Target, large ribosomal subunit protein eL30 from Apocrita: MVAQKKQKKAQESINTRLALVMKSGKYVLGYKQTLKSLRQGKAKLVIIASNTPPLRKSEIEYYAMLAKTGVHHYTGNNIELGTACGKYFRVCTLSITDPGNSDIIKSMPTGDQA

Starting antibody Fv, with heavy (H:) and light (L:) chains each numbered sequentially: VH: QVQLQESGPGLVKPSETLSLTCTVSGFSEVGSQFHWVRQAPGKGLEWLGVINFFLKPIYNTPFTSRLTISVDTSKNQFSLKLSSVTAADTAVYYCARLSYTYTIHWGQGTLVTVSS VL: EIVLTQSPDFQSVTPKEKVTITCRASQSVDTSLHWYQQKPDQSPKLLIKHASILLSGIPSRFSGSGSGTDFTLTINSLEAEDAATYYCQQINELPWTFGQGTKLEIK

The two are predicted to dock like this:
Amino acid sequence: MVAQKKQKKAQESINTRLALVMKSGKYVLGYKQTLKSLRQGKAKLVIIASNTPPLRKSEIEYYAMLAKTGVHHYTGNNIELGTACGKYFRVCTLSITDPGNSDIIKSMPTGDQA
Amino acid sequence: QVQLQESGPGLVKPSETLSLTCTVSGFSEVGSQFHWVRQAPGKGLEWLGVINFFLKPIYNTPFTSRLTISVDTSKNQFSLKLSSVTAADTAVYYCARLSYTYTIHWGQGTLVTVSS
Amino acid sequence: EIVLTQSPDFQSVTPKEKVTITCRASQSVDTSLHWYQQKPDQSPKLLIKHASILLSGIPSRFSGSGSGTDFTLTINSLEAEDAATYYCQQINELPWTFGQGTKLEIK
């Protein structure tokens, strides 16, 4: 009960911040574009859906560590993350390159990435 | 508590435009999807289309020429307009909200009869 | 679009018996399938989301299983109040599609 309520509240907070990035910021969606943004040093935050294949998840985490880019593990699956991005399709990973008016990067607790 | 209520005329003449409004109350997550679904008497459920606050609506293919879905964020209202109606458009019309966890909340539905 | 085919279309069942309703998708929907109960003159009531997750307030006699293309709704001990039409719905992609329905009646 308590752990589930905390998790839901945190997810709702990130969903609002994500929505603002989608309106005012810059981003790329998908595995290939996320890796590209990390290699180019453009990624400010990477978000990974809960059902991302483990090999892809590990690869993104590795490149994010090299780029010193934070990774947020979204509690929802790729359908839920796609909806949070305001899309009608699945999103397994995304990279925020400019948060725009959103405080999503500042608001990320360090522990969420562990 | 999220509640959805459909409203609009229950009777529409053939060839005219069916117009419905869905009013949402309670908590509504930013980016939630709002869907329209209909059910002809004694028939199954038919998806019409979807809108959210960010993107243009998507319509089911048979309806793309006749259907308009819009949103008024200041009133938490979503509207449906279906032009050139016939008796085949007689149905109960539902609005439904998709939450981020993919729970779906349905309105009570409103019967629209297309008749002279 | 993804076609959902339910079986059976109709079933007359004695109370306390186990009821199984199947839903087959024309292509994989992973676990993105919902089950609904609908009584006359009422809106659809969501019973199960994502193939197997029972919603709060739904009796534990209802359960769902399956993934990919084959899905099952089970009512372990039918009650009189369970007489209704049941629909599956895929939410894997747009357009949303629904099964044709399974009508359950009580003998």

All structures and binding outcomes here were computed, and none came from an assay.

## Step 1: H:Tyr102

Swapping H:tyrosine 102 to methionine was predicted to make the binder far more potent than the starting design. The tyrosine had rested on a target helix at Ile79, Glu80 and Thr83, hydrogen bonding to Thr83. Methionine covered the same residues without that bond, suggesting that a flexible, nonpolar fit mattered more. Elsewhere, H:Gln33 traded its Thr83 contact for a hydrogen bond to the target's Lys87 backbone, and H:Glu29 no longer sat near the like-charged target Glu12. This variant became the current lead.

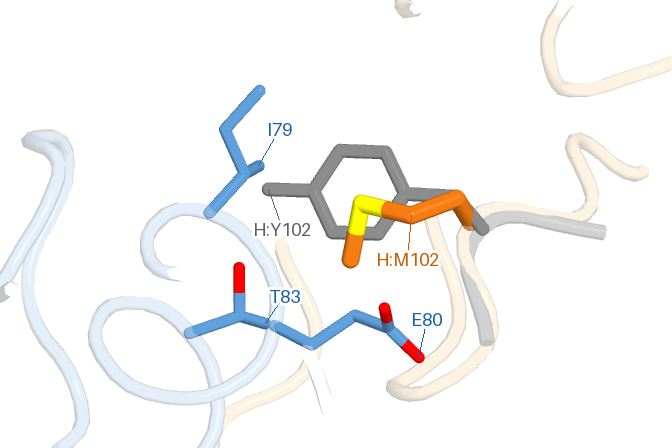
H:tyrosine 102 to methionine, with the old side chain gray, the new one orange, and target Ile79, Glu80 and Thr83 blue. Throughout, dashed lines are the polar contacts of just the one model drawn; the text goes by what most predictions agree on, which may be fewer bonds.

## Step 2: H:Ile58 and H:Met102

With H:isoleucine 58 to valine and H:methionine 102 to phenylalanine, the design ended up a much weaker predicted binder than the current lead. The isoleucine had touched target Tyr88, and the methionine the helix. No reliable bound structure emerged, so neither swap could be singled out, and both were dropped.

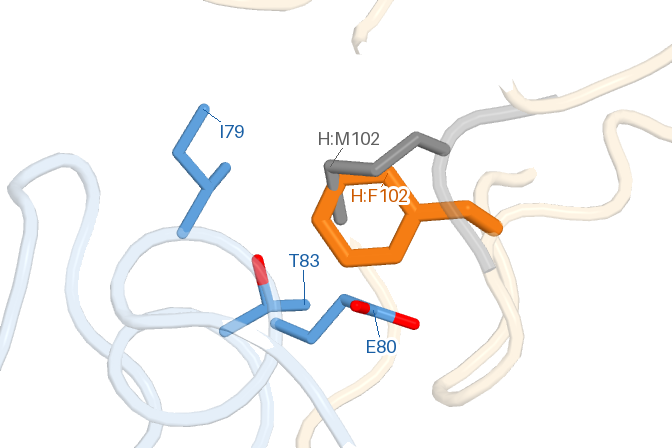
H:methionine 102 to phenylalanine, beside target Ile79, Glu80 and Thr83.

## Step 3: L:Ile91

With L:isoleucine 91 to tyrosine, the target was expected to be held more tightly. Isoleucine had only grazed target Ile79, whereas tyrosine settled against it. The longer ring probably helped bury this nonpolar side chain, which H:Met102 also contacted. The swap joined the current lead.

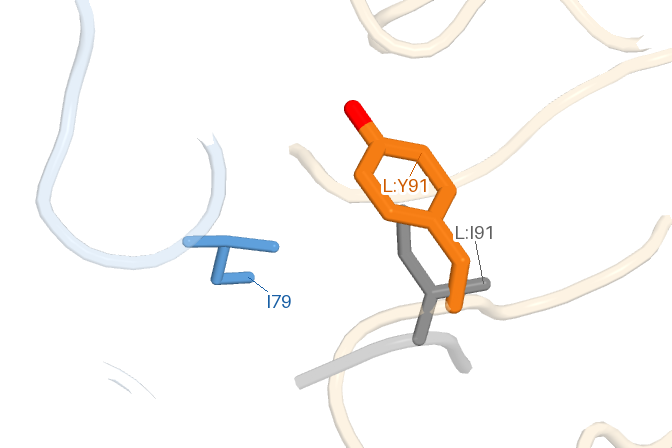
L:isoleucine 91 to tyrosine, beside target Ile79.

## Step 4: H:Met102

Once H:methionine 102 to arginine was present, the binder's modelled hold loosened sharply. The complex could not be placed with confidence. Although target Glu80 offered an opposite charge, burying arginine where methionine had covered Ile79 and Thr83 may have cost too much. Methionine stayed.

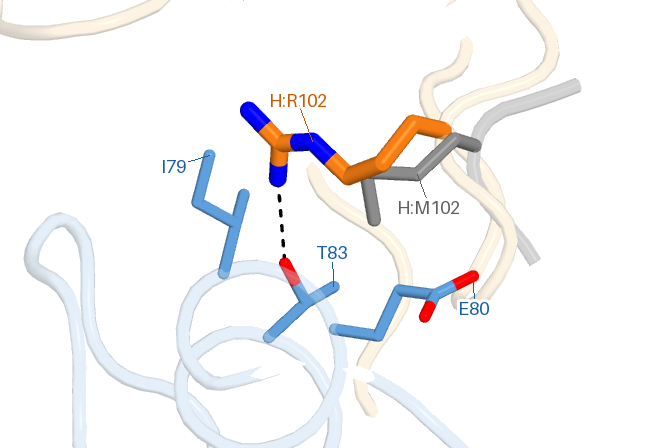
H:methionine 102 to arginine, beside target Ile79, Glu80 and Thr83.

## Step 5: H:Asn52

The computed outcome of H:asparagine 52 to methionine was a large loss of engagement. Asparagine had hydrogen bonded to a target loop at Tyr88 and the Gly86 backbone. Methionine touched Thr83, Gly86, Lys87 and Tyr88 but kept only its own backbone bond to Tyr88, while H:Gln33 and H:Phe54 lost loop contacts. Broader packing apparently could not replace the amide's bonds, and asparagine was retained.

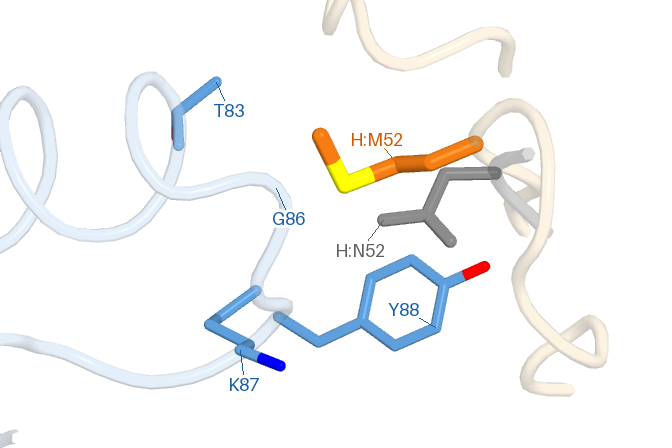
H:asparagine 52 to methionine, with target Thr83, Gly86, Lys87 and Tyr88.

## Step 6: H:Gly31 and H:Ile51

Combining H:glycine 31 to serine with H:isoleucine 51 to tryptophan led to a loss of predicted affinity. Serine reached target Ala84, while tryptophan, like isoleucine, hardly met Tyr88. The light chain gained a salt bridge and a hydrogen bond to target Arg90, but H:Gln33, H:Leu55 and H:Lys56 lost interactions with Lys87 or Tyr88. Those losses may have outweighed the gains, though the pairing obscured which swap was responsible. Neither was kept.

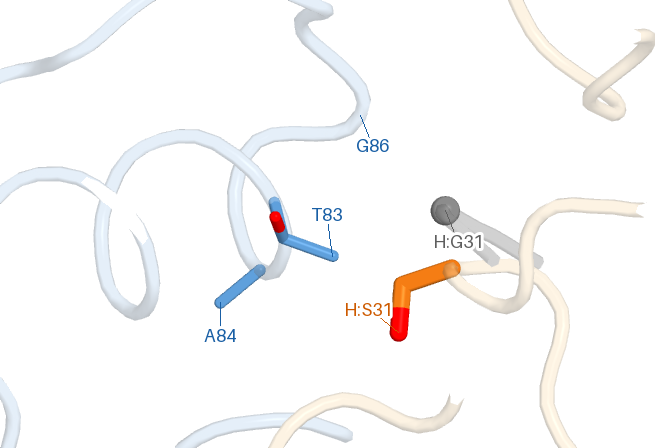
H:glycine 31 to serine, with target Thr83, Ala84 and Gly86.

## Step 7: L:Tyr91

Changing L:tyrosine 91 to methionine was predicted to leave the binder far less potent than the current lead. Losing the ring against target Ile79 was a plausible cause, but there was no dependable structure to check. Tyrosine remained.

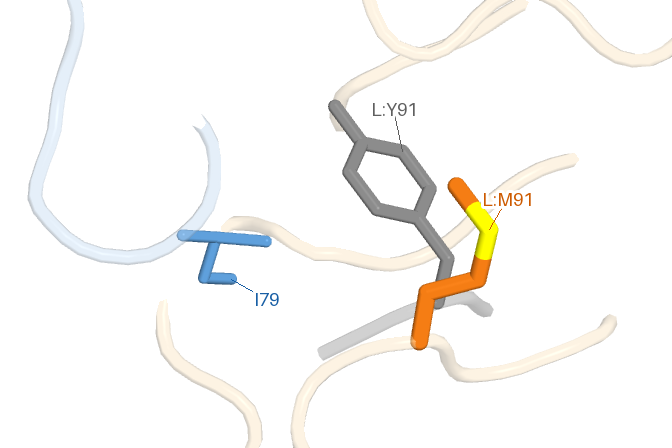
L:tyrosine 91 to methionine, beside target Ile79.

## Step 8: H:Asn52

After H:asparagine 52 to lysine, the design came out a much weaker binder in the calculations. Its binding geometry was uncertain, but a long, charged side chain probably could not reproduce asparagine's short-range bonds to target Gly86 and Tyr88. The swap was discarded.

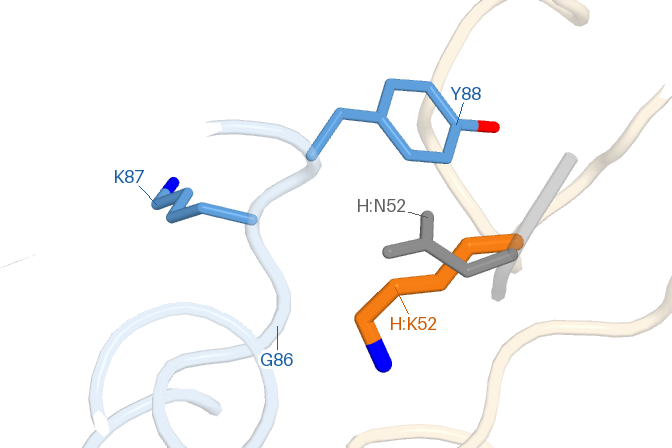
H:asparagine 52 to lysine, with target Gly86, Lys87 and Tyr88.

## Step 9: H:Ile58

With H:isoleucine 58 to glutamate, the target was expected to be held far more weakly. Both side chains lay against target Tyr88, and L:Leu94 gained contact with it, so the contacts alone did not explain the drop. Stripping water from a carboxylate beside the ring may have been costly. The current lead stood.

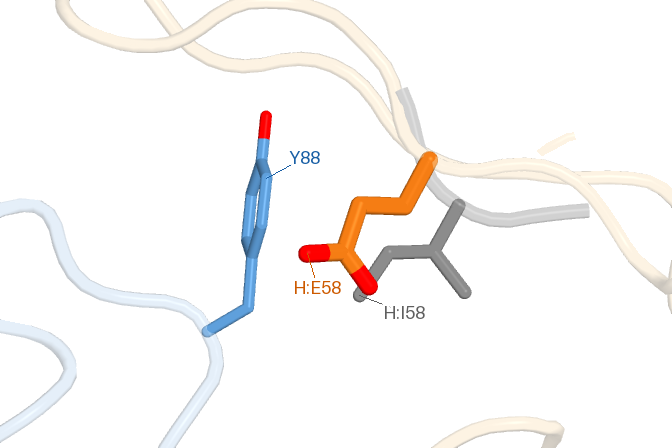
H:isoleucine 58 to glutamate, beside target Tyr88.

## Step 10: H:Ile58

When H:isoleucine 58 to phenylalanine was introduced, the predicted hold loosened. Contact with target Tyr88 again persisted, and L:Leu94 again joined in. The penalty was milder than for glutamate, perhaps because phenylalanine was suitably nonpolar but too bulky. It was not carried forward.

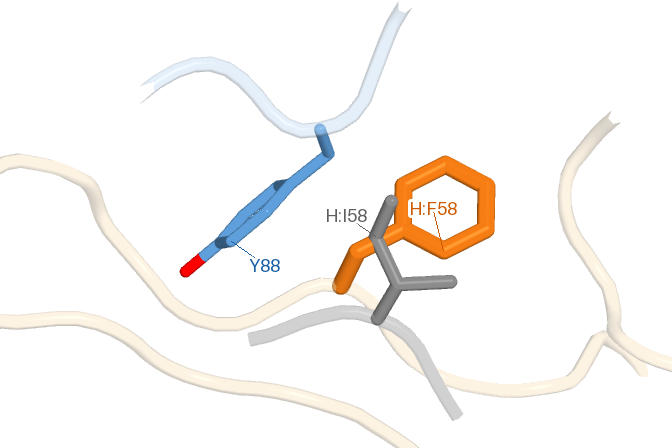
H:isoleucine 58 to phenylalanine, beside target Tyr88.

## Step 11: H:Gln33

The result of H:glutamine 33 to phenylalanine was a steep fall in modelled engagement. Glutamine had touched target Tyr88 and bonded to the Lys87 backbone. The ring spread across Thr83, Gly86, Lys87 and Tyr88, but H:Asn52 lost its bond to Gly86 and H:Phe54 its contact there. The ring seemingly crowded its neighbours away from the loop, and glutamine was kept.

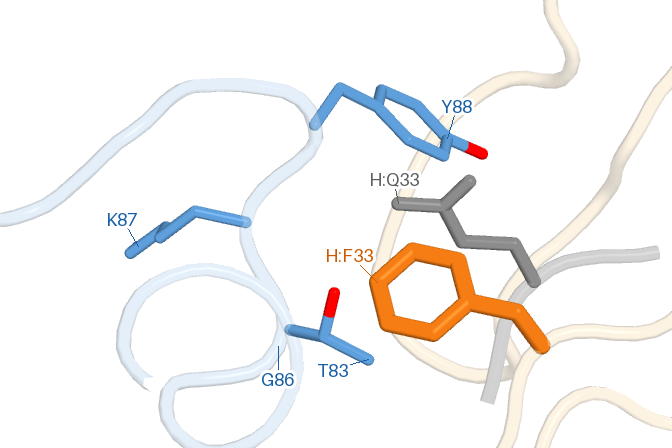
H:glutamine 33 to phenylalanine, with target Thr83, Gly86, Lys87 and Tyr88.

## Step 12: H:Ile51

The H:isoleucine 51 to tyrosine variant showed a large loss of predicted affinity. Neither residue did more than brush target Tyr88, so the effect was probably indirect, through the shape of the binder's loop. Backbone hydrogen bonds from H:Lys56 to target Tyr88 and from L:Asn92 to Arg90 disappeared. New contacts, including a salt bridge from L:Asp30 to Arg90, evidently did not compensate. Isoleucine stayed.

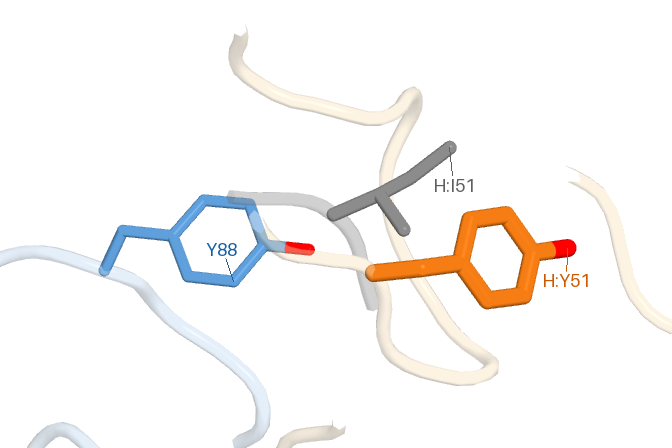
H:isoleucine 51 to tyrosine, with target Tyr88.

## Step 13: L:Tyr91

Swapping L:tyrosine 91 to leucine was computed to make the binder less potent. Leucine scarcely reached target Ile79, much like the original isoleucine. This suggested that nonpolar character was not enough without the ring's reach and shape. The current lead kept its tyrosine.

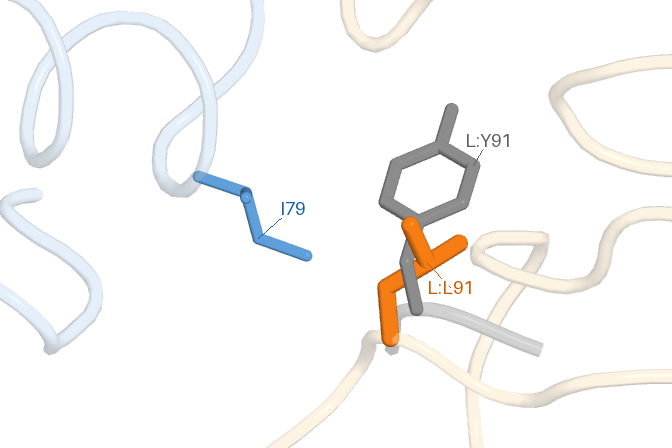
L:tyrosine 91 to leucine, beside target Ile79.

## Step 14: H:Gln33

With H:glutamine 33 to arginine, the design ended up a far weaker predicted binder. No trustworthy complex was obtained. Like phenylalanine, arginine may have been too large for glutamine's place beside target Lys87 and Tyr88, and it also brought positive charge toward that lysine. The swap was rejected.

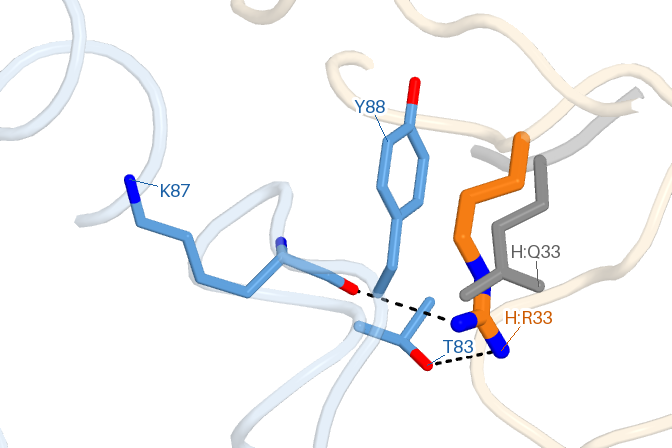
H:glutamine 33 to arginine, with target Thr83, Lys87 and Tyr88.

## Step 15: H:Asn52 and L:Tyr91

With H:asparagine 52 to histidine and L:tyrosine 91 to alanine together, the target was expected to be held much more weakly. The pair removed both the amide that bonded to the target loop and the ring that met Ile79. The bound arrangement was unresolved, and either swap could have caused the loss. Both were set aside.

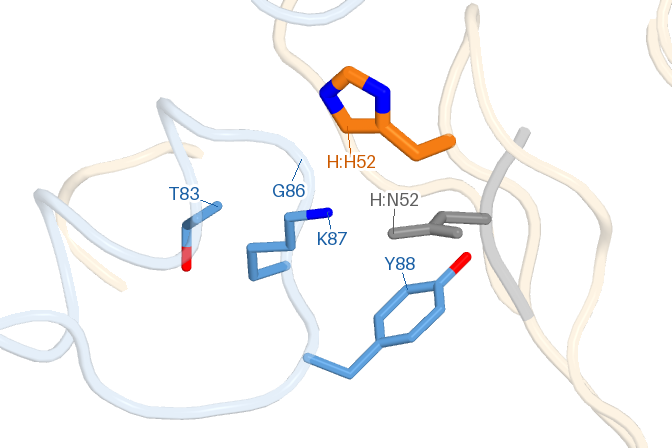
H:asparagine 52 to histidine, with target Thr83, Gly86, Lys87 and Tyr88.

## Step 16: H:Phe54 and H:Ile58

Once H:phenylalanine 54 to leucine and H:isoleucine 58 to alanine were present, the modelled hold tightened greatly. In the current lead, phenylalanine had rested only on target Gly86. Leucine also reached Met22 and Lys23, while alanine preserved contact with Tyr88. Neighbouring H:Phe53 gained contacts with target Ala19, Ala84 and Cys85, although H:Gln33 lost its Lys87 bond and H:Leu55 left Lys87 and Tyr88. Smaller side chains may have let the binder's loop settle onto the two helices, but neither swap was tested alone. Both were kept.

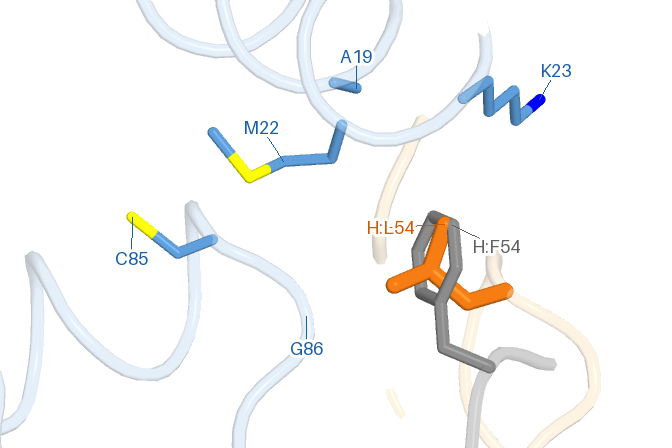
H:phenylalanine 54 to leucine, with target Ala19, Met22, Lys23, Cys85 and Gly86.

## What the predictions favored

The best design combined H:Leu54, H:Ala58, H:Met102 and L:Tyr91. It was predicted to bind far better than the start, with a confidently modelled interface.

Final sequence: VH: QVQLQESGPGLVKPSETLSLTCTVSGFSEVGSQFHWVRQAPGKGLEWLGVINFLLKPAYNTPFTSRLTISVDTSKNQFSLKLSSVTAADTAVYYCARLSYTMTIHWGQGTLVTVSS VL: EIVLTQSPDFQSVTPKEKVTITCRASQSVDTSLHWYQQKPDQSPKLLIKHASILLSGIPSRFSGSGSGTDFTLTINSLEAEDAATYYCQQYNELPWTFGQGTKLEIK

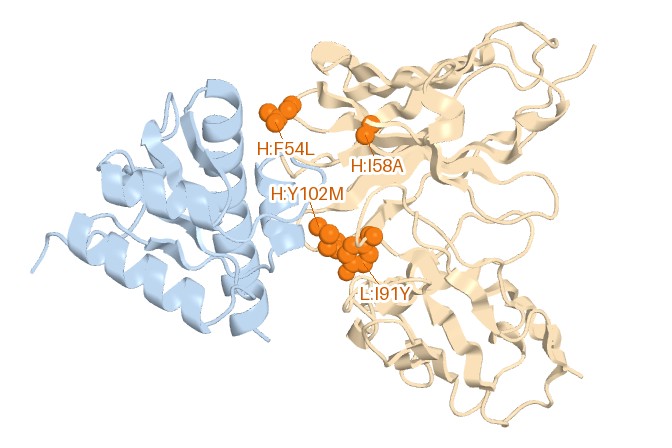
The whole final complex, with the target pale blue, the binder pale orange, and side chains that differ from the start as orange spheres.

On the target helix around Ile79 and Thr83, the predictions favored flexible, nonpolar H:Met102 and aromatic L:Tyr91. Across the nearby surface formed by target Ala19, Met22, Ala84 and Cys85, they favored nonpolar cover from H:Phe53, with H:Leu54 alongside.

At the target loop from Gly86 to Tyr88, they favored the neutral amides H:Asn52 and H:Gln33, with modest nonpolar side chains around the Tyr88 ring: H:Val50, H:Ala58 and L:Leu94. Support for H:Ala58 and H:Leu54 applied only to the pair. Target Arg90 had polar partners in L:Asp30, L:Ser32 and L:Asn92, though these were never varied.

The predictions disfavored arginine at H:102, glutamate or phenylalanine at H:58, larger residues at H:33 and H:52, an aromatic ring at H:51, and removal of the ring at L:91. Extra contacts did not rescue variants that disturbed the hydrogen bonds from H:Asn52 or H:Lys56 to the target loop.